# Side-chain changes in a minibinder against a DsrE/DsrF-like protein

The binder covers a surface formed by one helix and the neighboring strands and loops of a DsrE/DsrF-like family protein from Flavobacteriaceae. The helix carries nonpolar side chains and a cluster of acidic ones, with tyrosines and leucines lying alongside.

Target sequence: MKRSIGILLVLIMLGITGNAQNDPQGDLNNYVVSTTKIPQLQPIILTAEALREEDGAKYGDFQIVMYGSNVMELTDKEKMEAYTSKAKAAGVSISVCKISLDRQGIDQSVLHEFIQVVDHAYTHLIQLQKNKNYYSLQL

Starting binder sequence: MRELREFFRANNGDPERVSKYLAERLPPGAARTAARDLDEARGLPNEERLERLVDYWMIFEADRRQHEARQ

This is the structural model for those sequences.
Amino acid sequence: MKRSIGILLVLIMLGITGNAQNDPQGDLNNYVVSTTKIPQLQPIILTAEALREEDGAKYGDFQIVMYGSNVMELTDKEKMEAYTSKAKAAGVSISVCKISLDRQGIDQSVLHEFIQVVDHAYTHLIQLQKNKNYYSLQL
Amino acid sequence: MRELREFFRANNGDPERVSKYLAERLPPGAARTAARDLDEARGLPNEERLERLVDYWMIFEADRRQHEARQ
């Protein structure tokens, strides 16, 4: 019975392991994951690593967008170094909502240099999905 | 997910046994990535290791469903 899974795996290995031609947004798989909890960065980055391996040349952009009341924790640069190092190695960007920072009086200059800032998390997430067909998951 | 939690706890998070469980249920790349993390995280408390693994599995399954729905 039984041969279908093997055939699919062989086709994936033969047909998908081609050249890594970077096509911005068009034929690539792009991902955005949002979370309010810093510890969830670890399993999100792990997912990005698995998807990068699975997608091969079709792997595009992977973004993490953080927002909400826990963004003060991002100011702990020593703690964030472990997350940002793994994200960078996995080709994952980390962004934080400017509105969330402003609500807590956080100056973005105190964040780890790898962390980017977006004006409004929800607008950014919607625009990625609506205009660029990002696969989206909110944790 | 309850099945993964029960298996993990019954085996005290043993990386070799849990990795085999994952390899039987996930695509090879996803299983290898999780197995590497299980081994690297040996020094963490088992409940923390389990929470990370459960979150990983749930994120991955949700993402795959979105891919399949769009295919």

The 71-residue binder meets this surface with its helices 3 and 4. All structures and outcomes here are computed, and none was measured. Each candidate makes one change to the parent sequence, the best binder up to that point.

## I59V

I59, on binder helix 4, rests against target P43, I44, T47, L137 and L139. What happens when it becomes valine?

Predicted affinity is lower, and I59 stays. The candidate cannot be placed reliably on the target, but valine, one carbon smaller, probably fills this largely nonpolar patch less well.

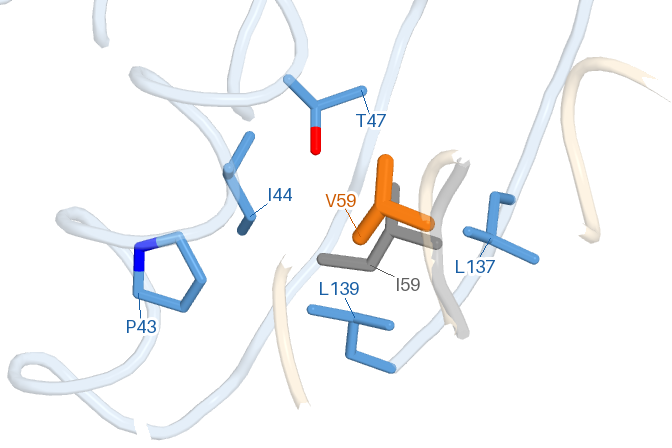
I59V overlaid on the parent's pose, with the old side chain gray, the new one orange, and target P43, I44, T47, L137 and L139 blue. In every panel, a dashed line is a polar contact in that particular model; the description keeps to bonds found in a majority of the models.

## R70Q

Near the end of helix 4, R70 hydrogen-bonds to the backbone of target N133 and lies against Y135. How does glutamine compare?

The change is computed to be unfavorable and is dropped. Its binding geometry is uncertain, though glutamine may be too short to reach that backbone.

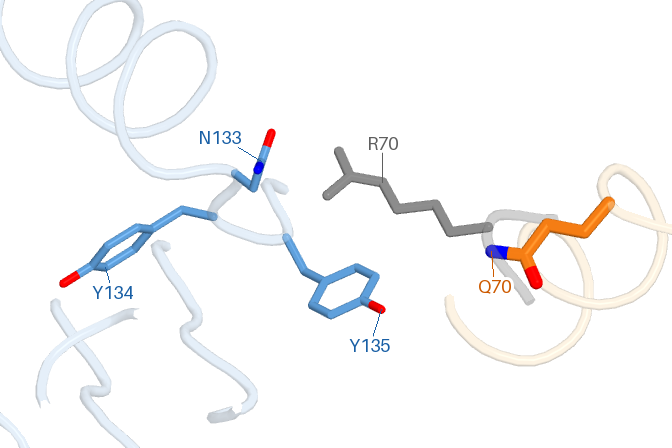
R70Q overlaid on the parent's pose, near target N133, Y134 and Y135.

## H67R

H67, on helix 4, touches target N29, Y31 and Y135, hydrogen-bonding to both tyrosines. What does arginine do here?

Predicted affinity is much higher, and H67R enters the parent sequence. Arginine keeps the bond to target Y31 and the contact with Y135, and adds a salt bridge to target D55. Its reach and positive charge likely suit this acidic edge.

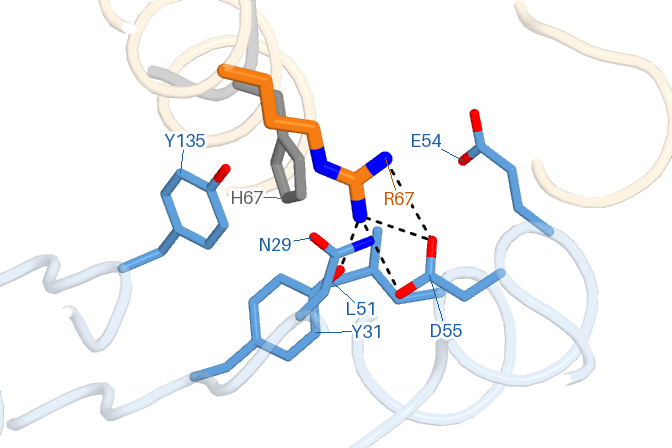
H67R among target N29, Y31, L51, E54, D55 and Y135.

## D37F

D37, on helix 3, hydrogen-bonds to target Q42 and touches L46. What if an aromatic ring takes its place?

Predicted affinity is about the same, so D37 remains. Phenylalanine contacts both target residues without the hydrogen bond, perhaps trading a polar interaction for comparable packing.

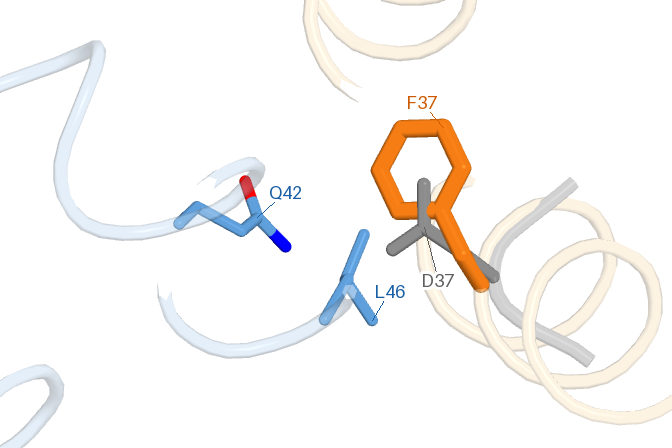
D37F beside target Q42 and L46.

## R52I

R52, on helix 4, leans against target Q42. How does isoleucine fare?

It is expected to hurt greatly, and R52 is kept. No dependable model of the complex emerges. A short, branched hydrocarbon may be a poor partner for the target's polar glutamine.

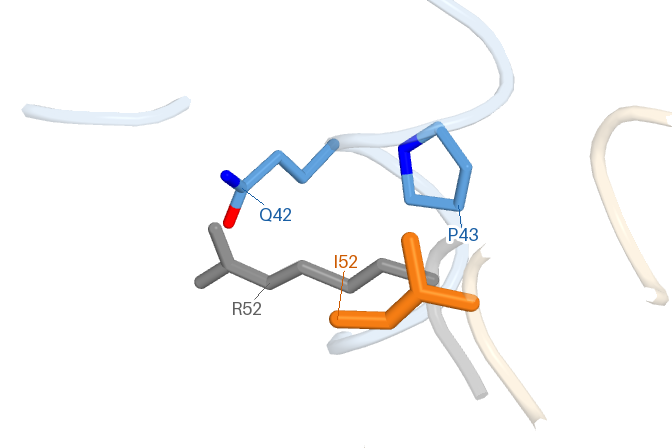
R52I beside target Q42 and P43.

## D55N

The binder's D55, on helix 4, sits against target P43. What follows from swapping its acid for an amide?

Predicted affinity is far lower, and the aspartate stays. The candidate's placement is uncertain, and the original proline contact does not explain so large an effect.

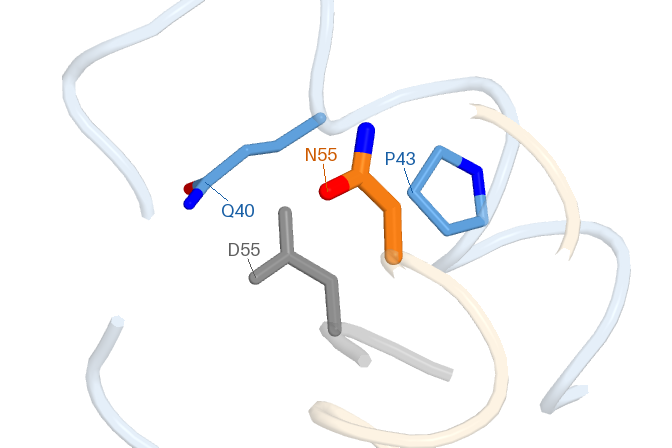
Binder D55N near target Q40 and P43.

## G29N

G29, on helix 3, only grazes target E53. What does an asparagine side chain bring?

The change is computed to be strongly unfavorable and is set aside, even though asparagine hydrogen-bonds to the backbone of target A50 and contacts E53. Fitting a polar group of this size so close to the target may cost more than those contacts return.

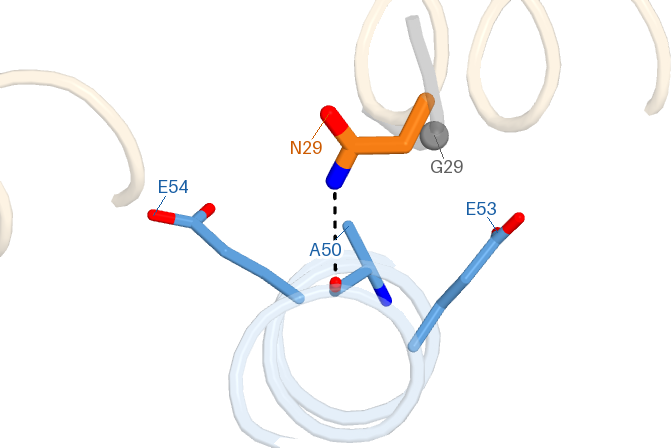
G29N facing target A50, E53 and E54.

## Q66V

Q66, on helix 4, lies against target Y135 and hydrogen-bonds to the backbone of S136. What is the effect of valine?

Predicted affinity is much lower, so Q66 is retained. The model leaves the new contacts unresolved. Valine's side chain cannot make that hydrogen bond and is less suited to a helix, and both may matter.

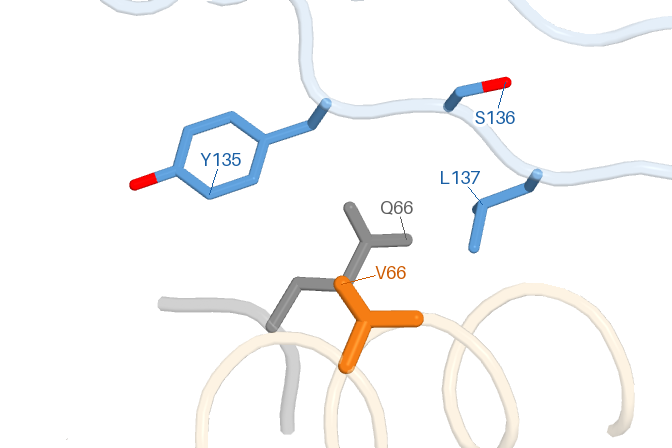
Q66V alongside target Y135, S136 and L137.

## R32V

R32, on helix 3, forms a salt bridge with target E53. How does a candidate with valine compare?

This change is expected to hurt badly and is not kept. There is no trustworthy bound structure, but losing the charge pair is a plausible cause.

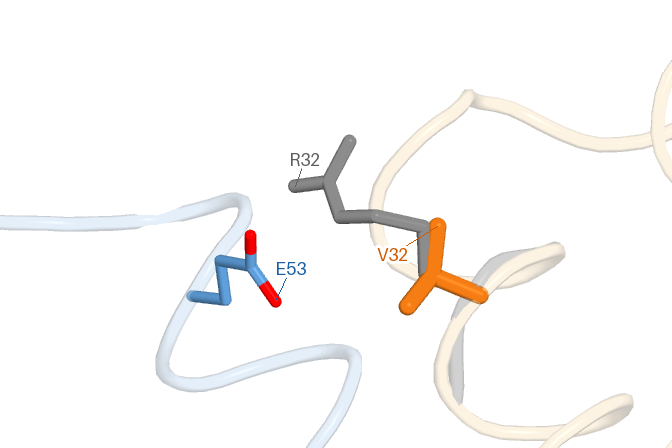
R32V overlaid on the parent's pose, opposite target E53.

## Y56H

Y56, on helix 4, covers target L46, T47 and A50. What happens with histidine's ring instead?

Histidine is computed to be highly unfavorable, leaving Y56 in place. Its contacts cannot be assigned reliably, though a smaller, more polar ring probably covers this stretch of target helix poorly.

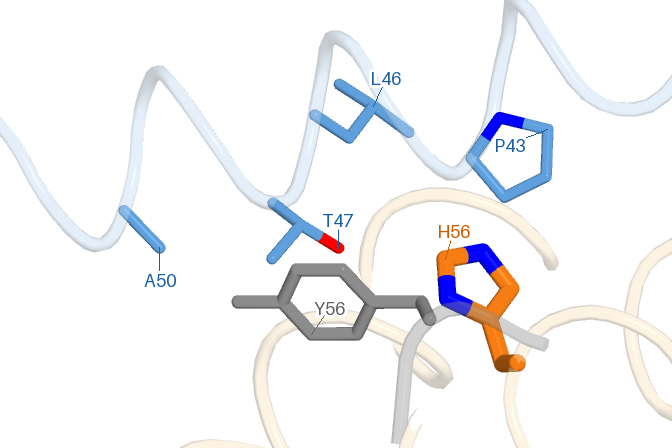
Y56H with target P43, L46, T47 and A50.

## D37P

Binder D37 still bonds to target Q42 and touches L46. What does proline do at this position?

Predicted affinity is far lower, and D37 stays. No clear binding arrangement is found. Since phenylalanine gives up the same hydrogen bond without evident cost, the likelier problem is that proline distorts helix 3.

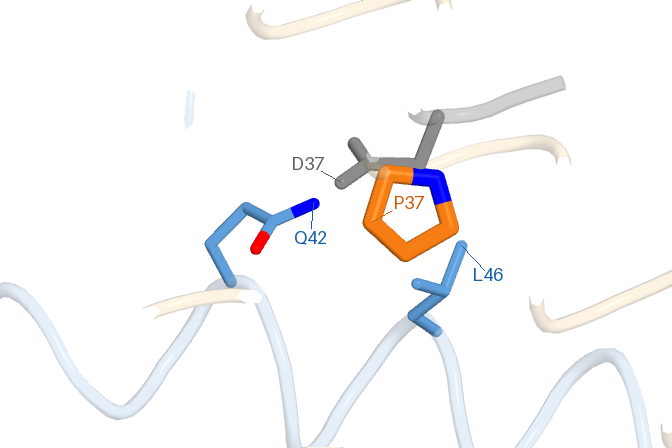
D37P overlaid on the parent's pose, by target Q42 and L46.

## G29A

Binder G29 makes only glancing contact with target E53. What comes of adding a methyl group?

Alanine is expected to help, and G29A joins H67R in the parent sequence. It rests against target E53 and E54, although binder R67 loses its bonds to target Y31 and D55 in this model. Alanine may steady helix 3 while fitting a space too tight for asparagine.

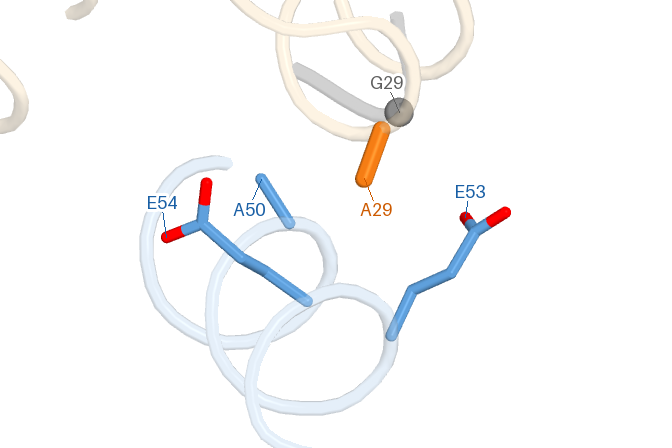
G29A facing target A50, E53 and E54.

## Q66A

Binder Q66 continues to touch target Y135 and bond to the S136 backbone. What if it is trimmed to alanine?

Predicted affinity is lower, so glutamine remains. Alanine scarcely reaches target Y135, while binder R67 regains its bonds to target Y31 and D55. Because alanine suits helices, this result and Q66V together suggest that glutamine's own contacts matter.

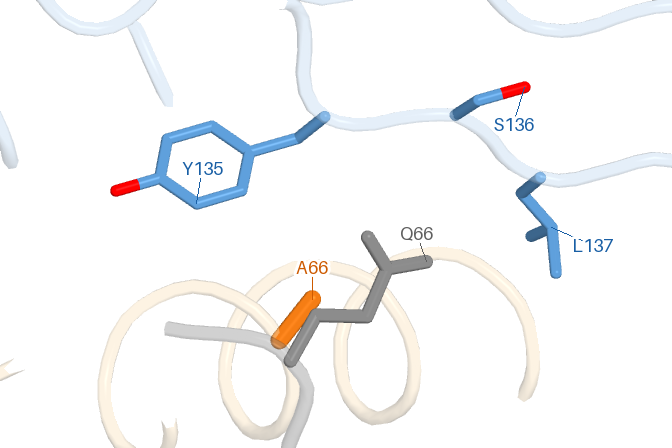
Q66A alongside target Y135, S136 and L137.

## D63L

D63, on helix 4, sits against target Y31 and L51. How does leucine, similar in shape but nonpolar, compare?

The change is computed to be strongly favorable, and the parent sequence takes on D63L. Leucine keeps both contacts and also reaches target F62 and Y135. It probably fills a hydrophobic pocket where burying a charge is costly.

Nearby contacts shift too. Binder Y56, F60 and R67 pick up target P43, E54 and N29, respectively. Binder A29 loses touch with target E54, and binder R70 loses a hydrogen bond to the target's Y134 backbone.

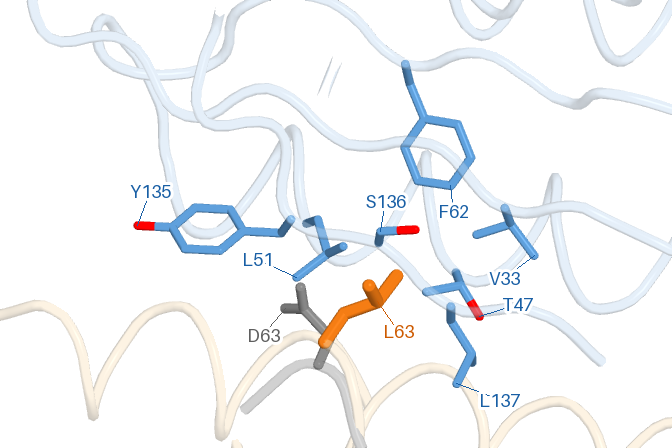
D63L among target V33, T47, L51, F62, Y135, S136 and L137.

## R52H

In the current parent sequence, R52 both touches and hydrogen-bonds to target Q42. What does histidine do?

Predicted affinity is essentially unchanged, and R52 is kept. Histidine makes both interactions. Taken with R52I, this suggests that hydrogen-bonding ability matters more here than arginine's length or charge.

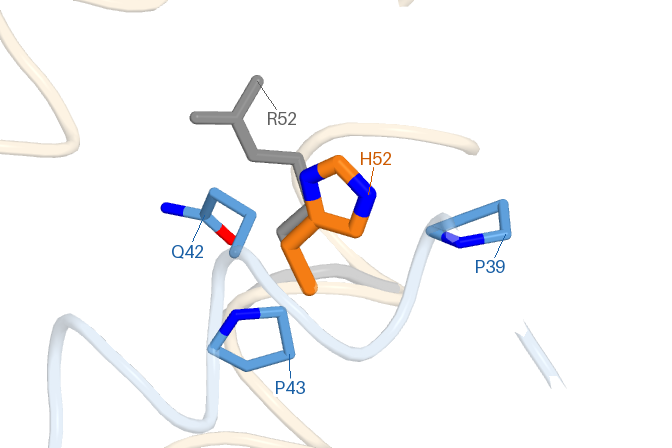
R52H near target P39, Q42 and P43.

## A62V

The binder's A62, on helix 4, touches target L137. What is the effect of a bulkier valine?

The change is computed to be roughly neutral, so alanine stays. Valine meets the same leucine, and binder L63 gains contact with target S136. The added bulk apparently finds little more to fill.

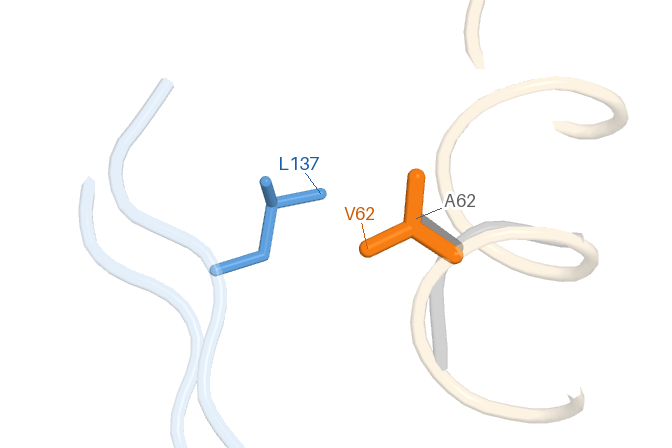
A62V beside target L137.

## L63N

Binder L63 lies among target Y31, L51, F62 and Y135. How does an uncharged amide fare there?

Asparagine is expected to hurt severely, and leucine is retained. Of the four target partners, only Y31 and L51 remain. Binder I59 and F60 lose target I44 and E54, respectively, while binder A29 regains E54. With aspartate and asparagine both trailing leucine, the pocket seems to need a nonpolar side chain, beyond simply an uncharged one.

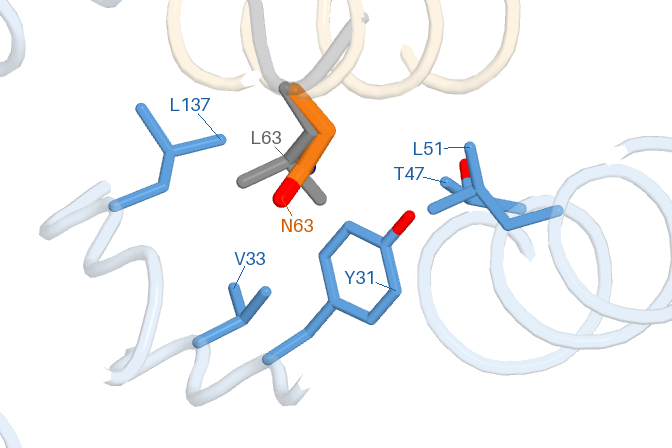
L63N with the parent overlaid on the new pose, among target Y31, V33, T47, L51 and L137.

## F60Y

F60, on helix 4, contacts target T47, A50, L51 and E54. What does adding a hydroxyl do?

Predicted affinity stays about level, and F60 remains. Tyrosine keeps those contacts and hydrogen-bonds to target E54, which binder A29 also touches again. The new bond may only repay the cost of displacing water.

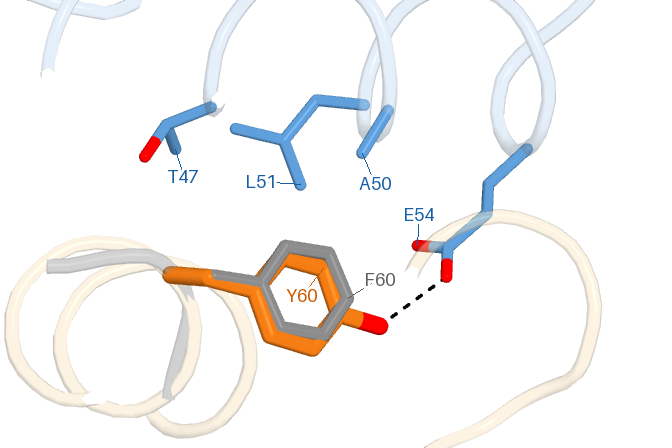
F60Y against target T47, A50, L51 and E54.

## G29A/D63L/H67R

The best design overall is G29A/D63L/H67R. Its predicted affinity is much higher than the starting binder's, and its interface is modelled with confidence.

Final binder sequence: MRELREFFRANNGDPERVSKYLAERLPPAAARTAARDLDEARGLPNEERLERLVDYWMIFEALRRQREARQ

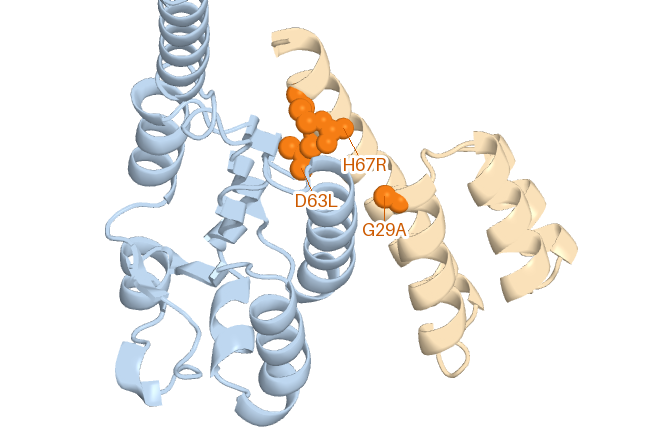
The whole final complex, with the target pale blue, the binder pale orange and the G29A/D63L/H67R side chains as orange spheres.

## What this target wants from a binder

The predictions favor a hydrophobic center on binder helix 4: large aromatic rings at 56 and 60 over the target helix, isoleucine at 59, and leucine at 63 among target Y31, L51, F62 and Y135. Alanine and valine serve about equally at binder position 62.

Around that center, they favor positive charges facing the target's acids. In the final model, binder R32 pairs with target E53, binder R36 (never varied) with target E49, and binder R67 with target E54 and D55. Binder Q66 and R70 supply long polar side chains that reach the target's backbone. Elsewhere on the binder, the models prefer alanine at 29, arginine or histidine at 52, and aspartate at 55, while 37 accepts aspartate or phenylalanine.

The predictions argue against aspartate or asparagine at binder position 63, asparagine at 29 or 55, isoleucine at 52 and proline at 37. They also disfavor the smaller side chains tried at 32, 56, 59, 66 and 70.